Designing a minibinder against a Streptococcus phosphopantetheinyl transferase

A surface that mixes exposed hydrophobic groups with acidic and basic side chains poses a chemical problem: a binder has to cover the greasy patches without stranding the charges between them. The site here was such a surface, on a 4'-phosphopantetheinyl transferase family protein from Streptococcus intermedius. All structures and binding outcomes below were computed, and none was measured.

Target sequence: MKIYYLDLGQIPISNDSRVSVYLSDDRKKIQSNYCFLSDIRRSIYSEILMKYCIKKSTDITEPIVIFRDLNNKPFVKYPNIYFNVSHSNNIVVCAIDNGQVGVDIEFHDPLLKDDLEKNSLIFSLSEKLYLNKYNCINTFYNLWCLKESFLKFTGEGIVGNNLSENEFLAKYNFNEYFFKYYDNKKIVSEIVPFLTDYSLAITHTTIEKIELVFVDYLELQAYF

Starting binder, 64 residues: MEEKIVKLLIKKYGIDPSNIERMKKRVKEVVEFMEKLGIDPDKLDDEKLVKLVKFYYDRLFYRW

A model of the two together, with the target as the first chain:
Amino acid sequence: MKIYYLDLGQIPISNDSRVSVYLSDDRKKIQSNYCFLSDIRRSIYSEILMKYCIKKSTDITEPIVIFRDLNNKPFVKYPNIYFNVSHSNNIVVCAIDNGQVGVDIEFHDPLLKDDLEKNSLIFSLSEKLYLNKYNCINTFYNLWCLKESFLKFTGEGIVGNNLSENEFLAKYNFNEYFFKYYDNKKIVSEIVPFLTDYSLAITHTTIEKIELVFVDYLELQAYF
Amino acid sequence: MEEKIVKLLIKKYGIDPSNIERMKKRVKEVVEFMEKLGIDPDKLDDEKLVKLVKFYYDRLFYRW
């Protein structure tokens, strides 16, 4: 499995118009539904990164066609190509594998921690006890990130009690691996060591090495 | 409260004027979700409030 990432802080604003010509009509329609101007740039590079990752993983020379399910989750119809995207602050990530995958990245905003971690609808009792014992911003965002990576794997949104029911700290923790049975499949959720002030989590169906790949924006241009 | 949140979001994140009504509807949904979580928006200072609303907004409406 590979996780590709971009740092938008390292991409000149002049590059945005250059790469926008390669957006699909579906992405342009989705962007017109975004309410906030601050989100447009992340949306552009999210799609560009998806197409880059798919092209790197295949011998396809034709334009990449991205489809969306009923929950707007992007997918491709190429055999054995699964991917998932996430963004937070300046970072955009795309995980790609030959099996189902969910990825989440979270910037460590210290202003939000105390209000997020108090919530029993988000965290189980055992998770709250763990957060109280290891009271640091990394521990909180790692746990949140694991929960989100699982929901992204299933394609579900944040609903009612599905956050607290998706427990990661109970008796199933084996050396930083969190495994569950979902739809009669063994799945693994894990924290991926990443940049300072970020948490990165992946949920997938295989126990394989995870490779982190930084993508320079000039390399994106090689595939467009 | 919702009008206050809307003004804070516009100030911090910007908006295309054509999206104001959609954003107001979505802010109402975010506030209702936060209240189900036991979060009282009236007890948050403006900086925490706008960031926390945006945090949940993104996870409800901008997952991909």

The binder had three helices. Its first loop and nearby helical residues gathered around target C35 and F36, its third helix lay along target L111, L112, L116 and W144, and its short tail reached target H87 and K152. Each mutant carried one or more swaps and was compared with the template, meaning the best design up to that point.

The first mutant combined Y13→F, Y56→K, Y57→F and R59→L, and the predicted effect on binding was strongly negative. In the binder's first loop, F13 still touched target F36 but lost the backbone hydrogen bond to target S38. On the third helix, L59 traded a salt bridge with target E106 for contact with target I158, and K56 only grazed target L116. Binder F57 added contact with target C35. No single swap could be blamed.

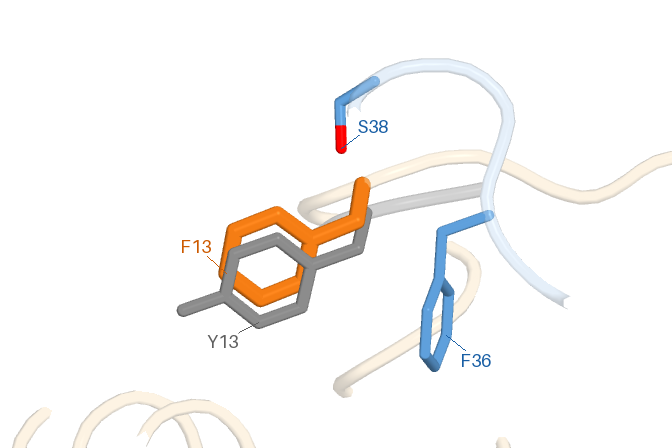
Y13→F beside target F36 and S38, with the old side chain in gray, the new one in orange and target residues in blue. Each close-up shows one of several predicted models, with close polar atoms joined by dashes; the discussion ignores those that don't recur across predictions.

Modelling said that F55→H with R59→A weakened the interface. On the third helix, H55 stayed against target L116 and W144 but let go of L112, while A59 reached neither target E106 nor W144. Smaller side chains probably left this patch poorly covered.

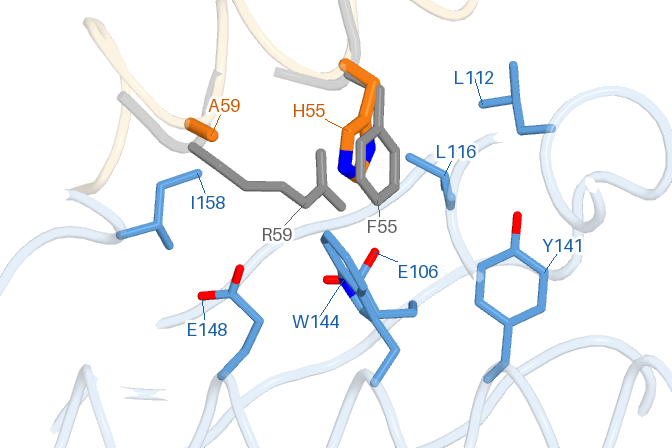
F55→H and R59→A among target E106, L112, L116, W144 and I158.

With Y13→H and D58→Y, the binder was predicted to bind worse. Binder H13 kept the old contacts and added hydrogen bonds to target L37 and S38. Binder Y58 removed a negative charge near target D39 and rested against target H87. Although binder R63 lost its hydrogen bond to the backbone of target E156, these mostly attractive changes did not explain the result.

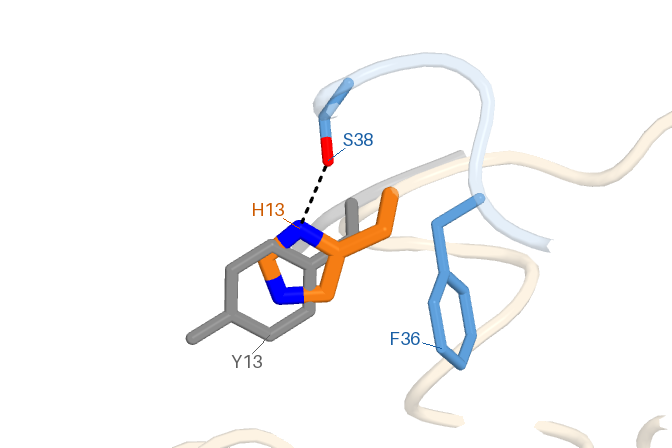
Y13→H beside target F36 and S38.

For this binder, Y13→W, L44→A, L52→I and F55→Y together hindered predicted binding. Binder A44 and I52 behaved much like their predecessors, and the hydroxyl of Y55 found hydrogen bonds to target E106 and W144. With W13, however, the first loop lost its backbone hydrogen bonds to target L37 and S38, which may have outweighed the gains on the helix.

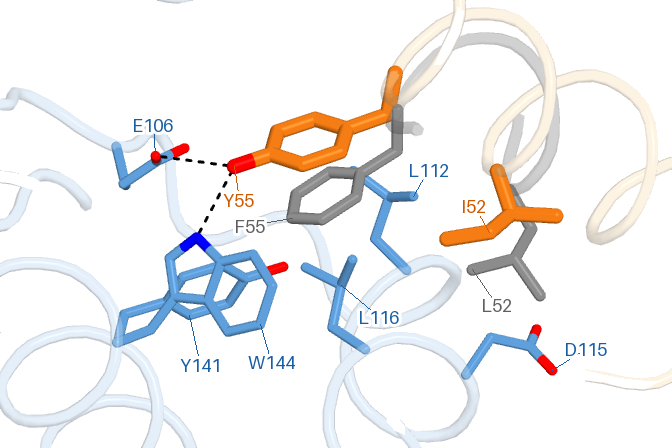
F55→Y and L52→I among target E106, L112, D115, L116 and W144.

D16→N was expected to leave the complex about as stable as before. Binder D16, in the first loop, had only brushed the target, whereas N16 hydrogen-bonded to the backbone of target Q31, Y34 and C35. Binder G14 meanwhile lost its backbone bond to target L37, so the changes may have cancelled. The starting design remained the template.

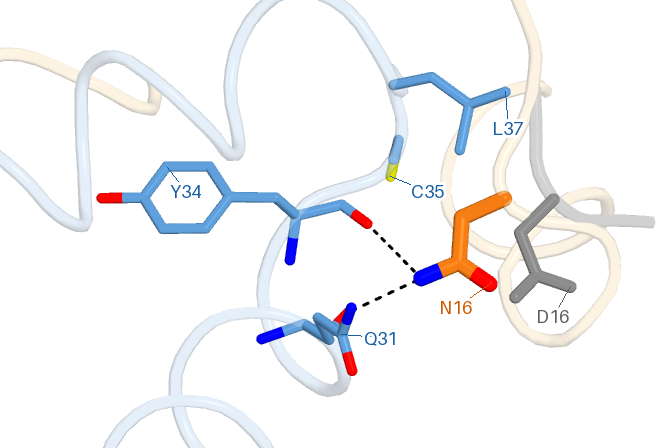
D16→N near target Q31, Y34, C35 and L37.

The computed effect of F33→Y, D42→E, R59→Y and W64→E on binding was positive. At the binder's tip, W64 had lain against target N72, K73, P74 and K152. E64 instead formed salt bridges with target R27 and R68, natural partners for a carboxylate. Binder Y59 gave up the bridge to target E106 but spread its ring across target I122, W144, E148 and I158. On the second helix, Y33 left target I158 for L121 and a hydrogen bond to N119, while binder E42 made no lasting contact. The credit could not be divided, and all four swaps entered the template.

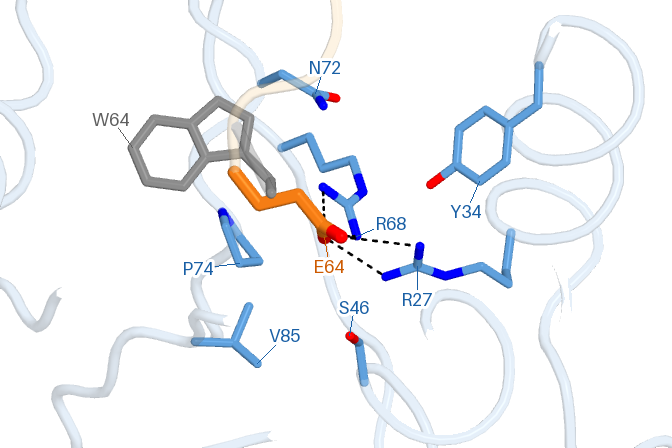
W64→E among target R27, R68, N72, P74 and V85.

According to the calculation, E47→D, K54→P, Y57→F and E64→K greatly weakened the interface. The mutant could not be placed reliably on the target, so its contacts were unknown. Proline may have distorted the third helix while removing the salt bridge to target D39, and lysine put a positive charge where glutamate had paired with target arginines.

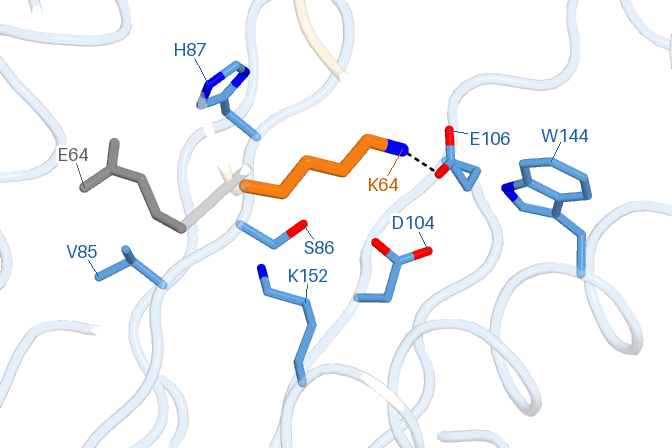
E64→K with target V85, H87, D104, E106 and K152.

Given E64→D alone, the binder was expected to bind worse. Aspartate kept the charge but lost the salt bridges to target R27 and R68, and merely skimmed target V85 and its surroundings. Being one methylene shorter, it probably could not reach. This isolated swap suggested that the tail needed length as well as charge.

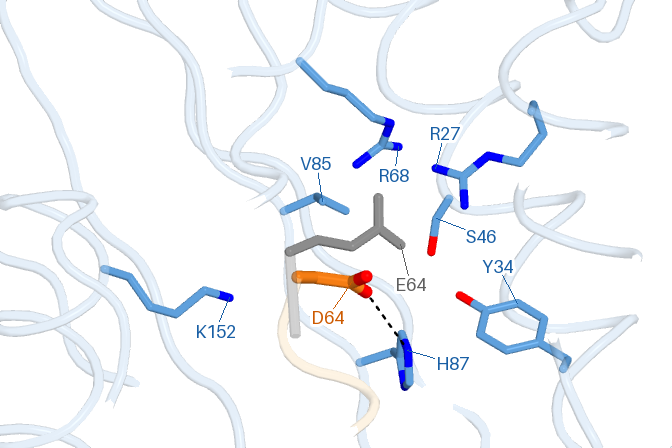
E64→D with target R27, R68, V85 and H87.

The set Y13→Q, Y33→M, L60→I and E64→L severely hindered modelled binding. Binder L64 could not pair with the target arginines, M33 lost target N119 and L121, and I60 came away from target I158. Binder Q13 still touched target F36 and hydrogen-bonded to S38, but its backbone pairing was gone. The losses were too widespread to assign to one swap.

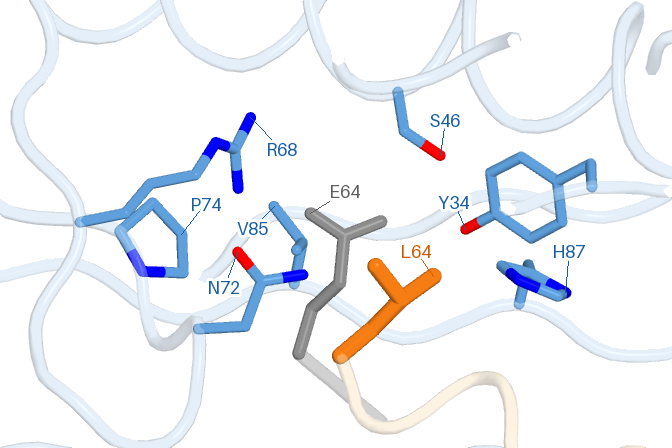
E64→L with target Y34, R68, V85 and H87.

Y33→I on its own was expected to weaken the complex greatly. The tyrosine had touched target L121 and hydrogen-bonded to target N119, and isoleucine held neither. The binder's first loop also lost its backbone bonds to target L37. Since phenylalanine had reached the target from this position and methionine had not, an aromatic ring seemed suited to spanning the gap.

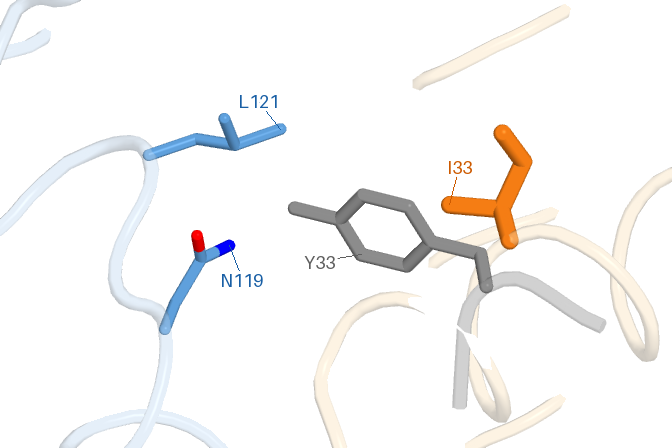
Y33→I beside target N119 and L121.

The predicted effect of K36→R, E47→A, K54→N and Y57→W was strongly negative. Binder N54 lost the salt bridge to target D39 and most of its contact with target F36, A47 lost target L111, and R36 found no steady partner. Binder W57 still covered target C35 and F36, but Y13 lost its backbone bonds to the target, perhaps because the larger ring crowded that region.

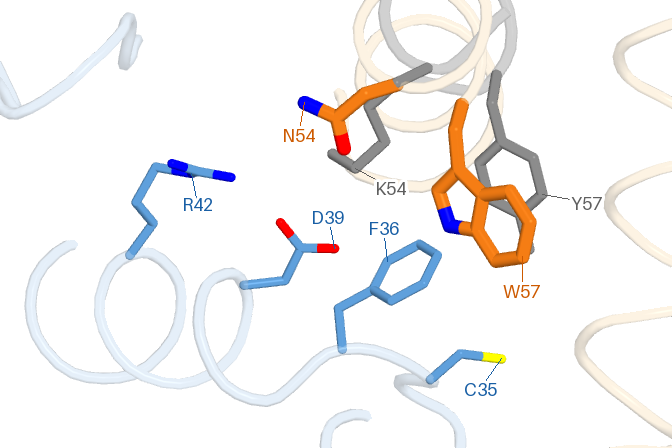
Y57→W and K54→N with target C35, F36, D39 and R42.

Modelling said that G14→E strengthened the interface. Binder E14 kept glycine's backbone hydrogen bond to target L37 and supplied a side chain to lie against that leucine. The loop's contacts shifted with it: binder I15 met target F36 and binder D16 paired with the backbone of target C35, while Y13 gave up its backbone bonds. No salt bridge appeared at E14, so the benefit probably came from fit more than charge. The swap was carried forward.

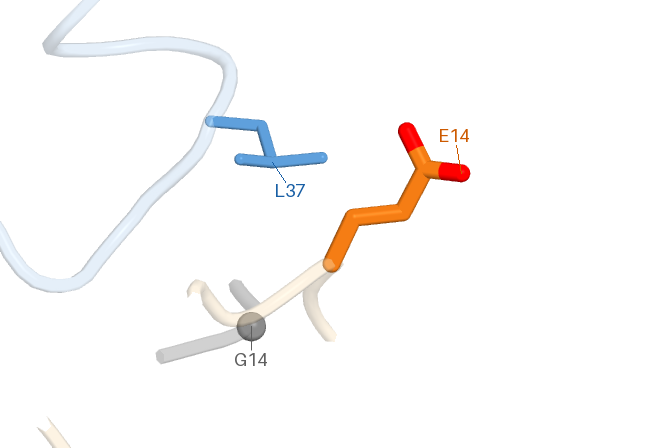
G14→E beside target L37.

With D16→N made on this new template, the binder was predicted to bind about equally well. Binder N16 kept the backbone bond to target C35 and sat more closely against it, while binder R26 lost a hydrogen bond to target N33. A main-chain bond could presumably be made by either side-chain variant, and D16 stayed.

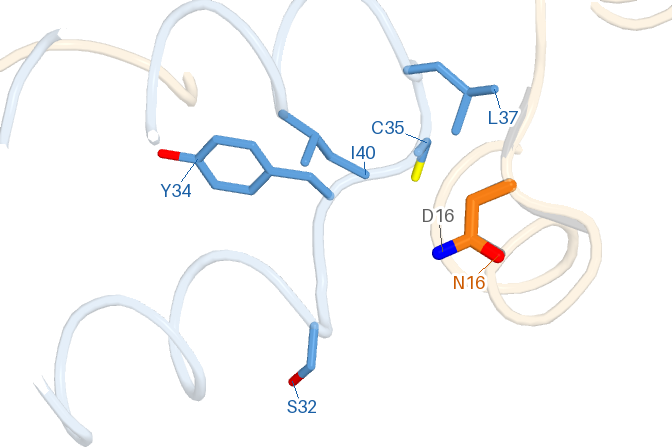
D16→N near target S32, Y34, C35 and L37.

The pair K48→Y and Y59→H hindered computed binding. On the third helix, Y48 replaced a salt bridge to target D115 with a hydrogen bond and added contact with target L112. Binder H59 hydrogen-bonded to target E106 and kept W144, but no longer covered target I122, E148 or I158. Either the lost charge pair or the smaller ring could have been responsible.

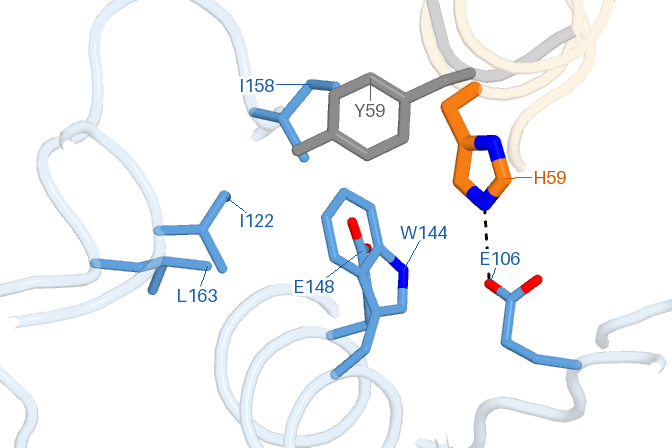
Y59→H among target E106, I122, W144, E148 and I158.

R22→I with Y57→F was expected to strengthen the complex. On the second helix, I22 gave up a hydrogen bond to target N33 but stayed against N33 and C35. Binder F57 touched target C35 as well as F36, and binder Y62 also gained contact with F36. A less polar surround plausibly suited these hydrophobic target residues, and both swaps joined the template. Y57→F had also appeared in two much poorer mutants, a reminder that a group's outcome need not apply to each member.

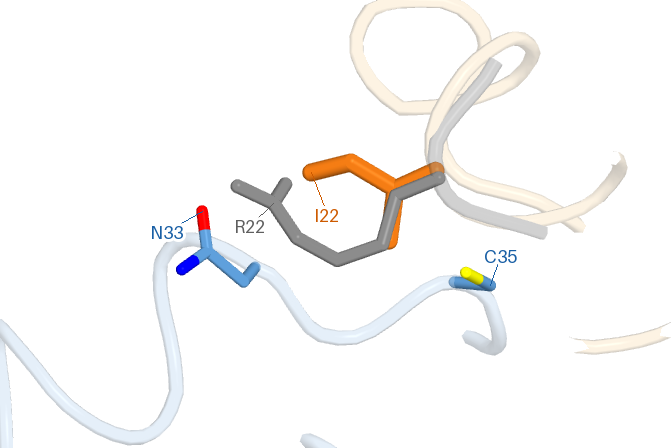
R22→I beside target N33 and C35.

The modelled effect of D16→L, L37→R, K51→Q and F57→D on binding was strongly negative. Binder D57 removed the ring covering target C35 and F36 and set a carboxylate near target D39, a likely repulsion. Binder Q51 touched target L111 and L112 but lost the salt bridge to D109. Binder L16 lost the backbone bond to target C35, and binder R37 left target N119.

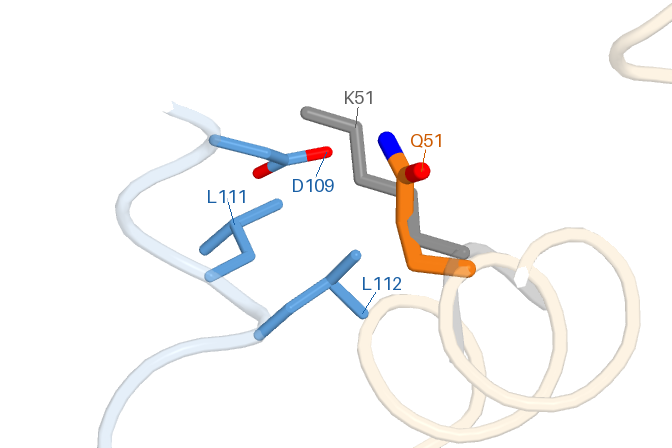
K51→Q with target D109, L111 and L112.

The calculation indicated that E14→Y, K54→D, Y56→L and E64→Y greatly weakened the interface. Binder Y14 lost the backbone bond to target L37, and L56 lost target L116 and N119. Binder D54 reversed the charge that had paired with target D39 and fell out of contact. Binder Y64 settled near target N72, K73 and P74, much as tryptophan had, without the salt bridges to target R27 and R68.

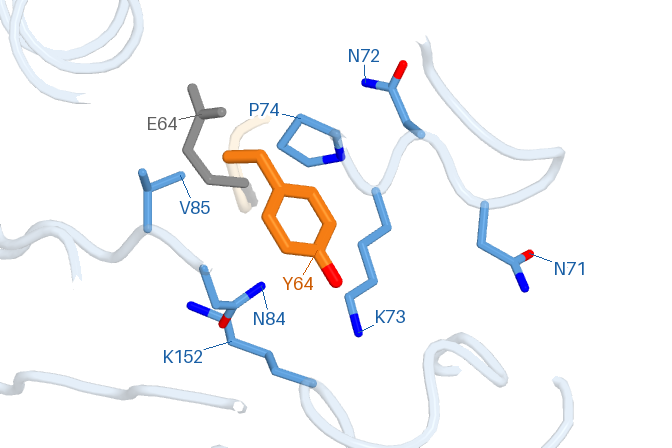
E64→Y among target N72, K73, P74, V85 and K152.

With Y13→M, the binder was predicted to bind worse. Methionine touched target F36, as tyrosine had, so the local contacts did not explain the difference. Elsewhere, binder Y62 lost target F36 and its backbone hydrogen bond to target H87, and binder K48 lost target L111. The tyrosine may have helped to position other parts of the interface.

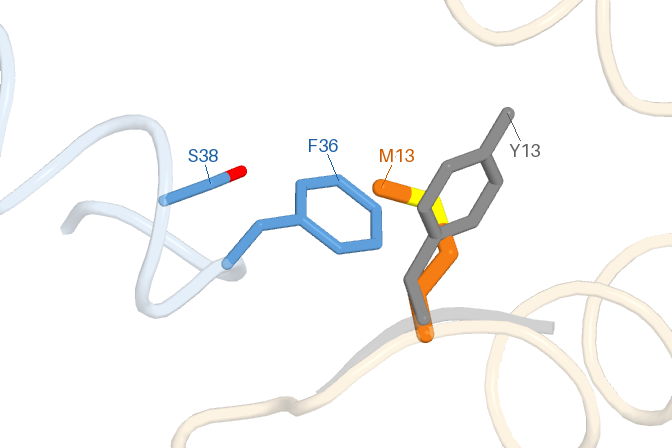
Y13→M beside target F36 and S38.

The best design overall was therefore the template carrying G14→E, R22→I, F33→Y, D42→E, Y57→F, R59→Y and W64→E. It was predicted to bind far better than the start, with a confidently modelled interface.

Final sequence: MEEKIVKLLIKKYEIDPSNIEIMKKRVKEVVEYMEKLGIDPEKLDDEKLVKLVKFYFDYLFYRE

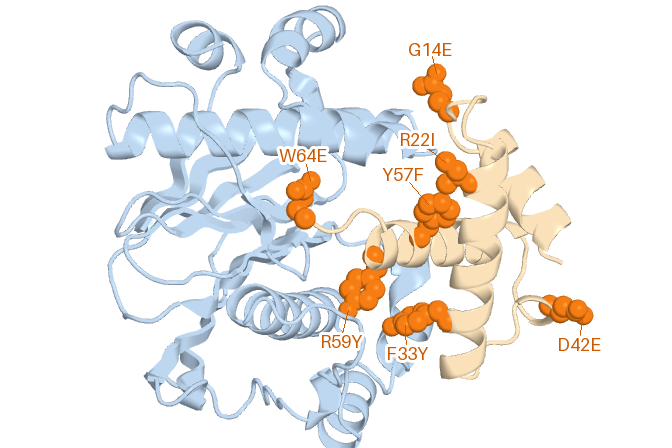
The whole final complex, with the target in pale blue, the binder in pale orange and side chains that differ from the start as orange spheres.

Taken together, the predictions favored a largely hydrophobic enclosure for target C35 and F36, built from binder L9, Y13, I15, I22, M23, F57 and Y62 and edged by backbone hydrogen bonds from E14 and D16. Asparagine served about as well at binder position 16, but every mutant replacing Y13 fared worse. Along the third helix, they favored L52 and the aromatic F55, Y56 and Y59 over target L112, L116, W144 and I158, with binder K48, K51 and K54 paired to target D115, D109 and D39, although this evidence came from grouped swaps.

Single swaps gave firmer support for tyrosine at binder positions 13 and 33, glutamate over glycine at 14, and a glutamate at 64 long enough to reach target R27 and R68. The predictions argued against shortening that acid or putting an aliphatic residue at 33. Less directly, they disfavored smaller side chains at 59, loss of the lysine at 54, and new negative charges facing target D39. Extra hydrogen bonds alone were no guarantee of stronger predicted binding.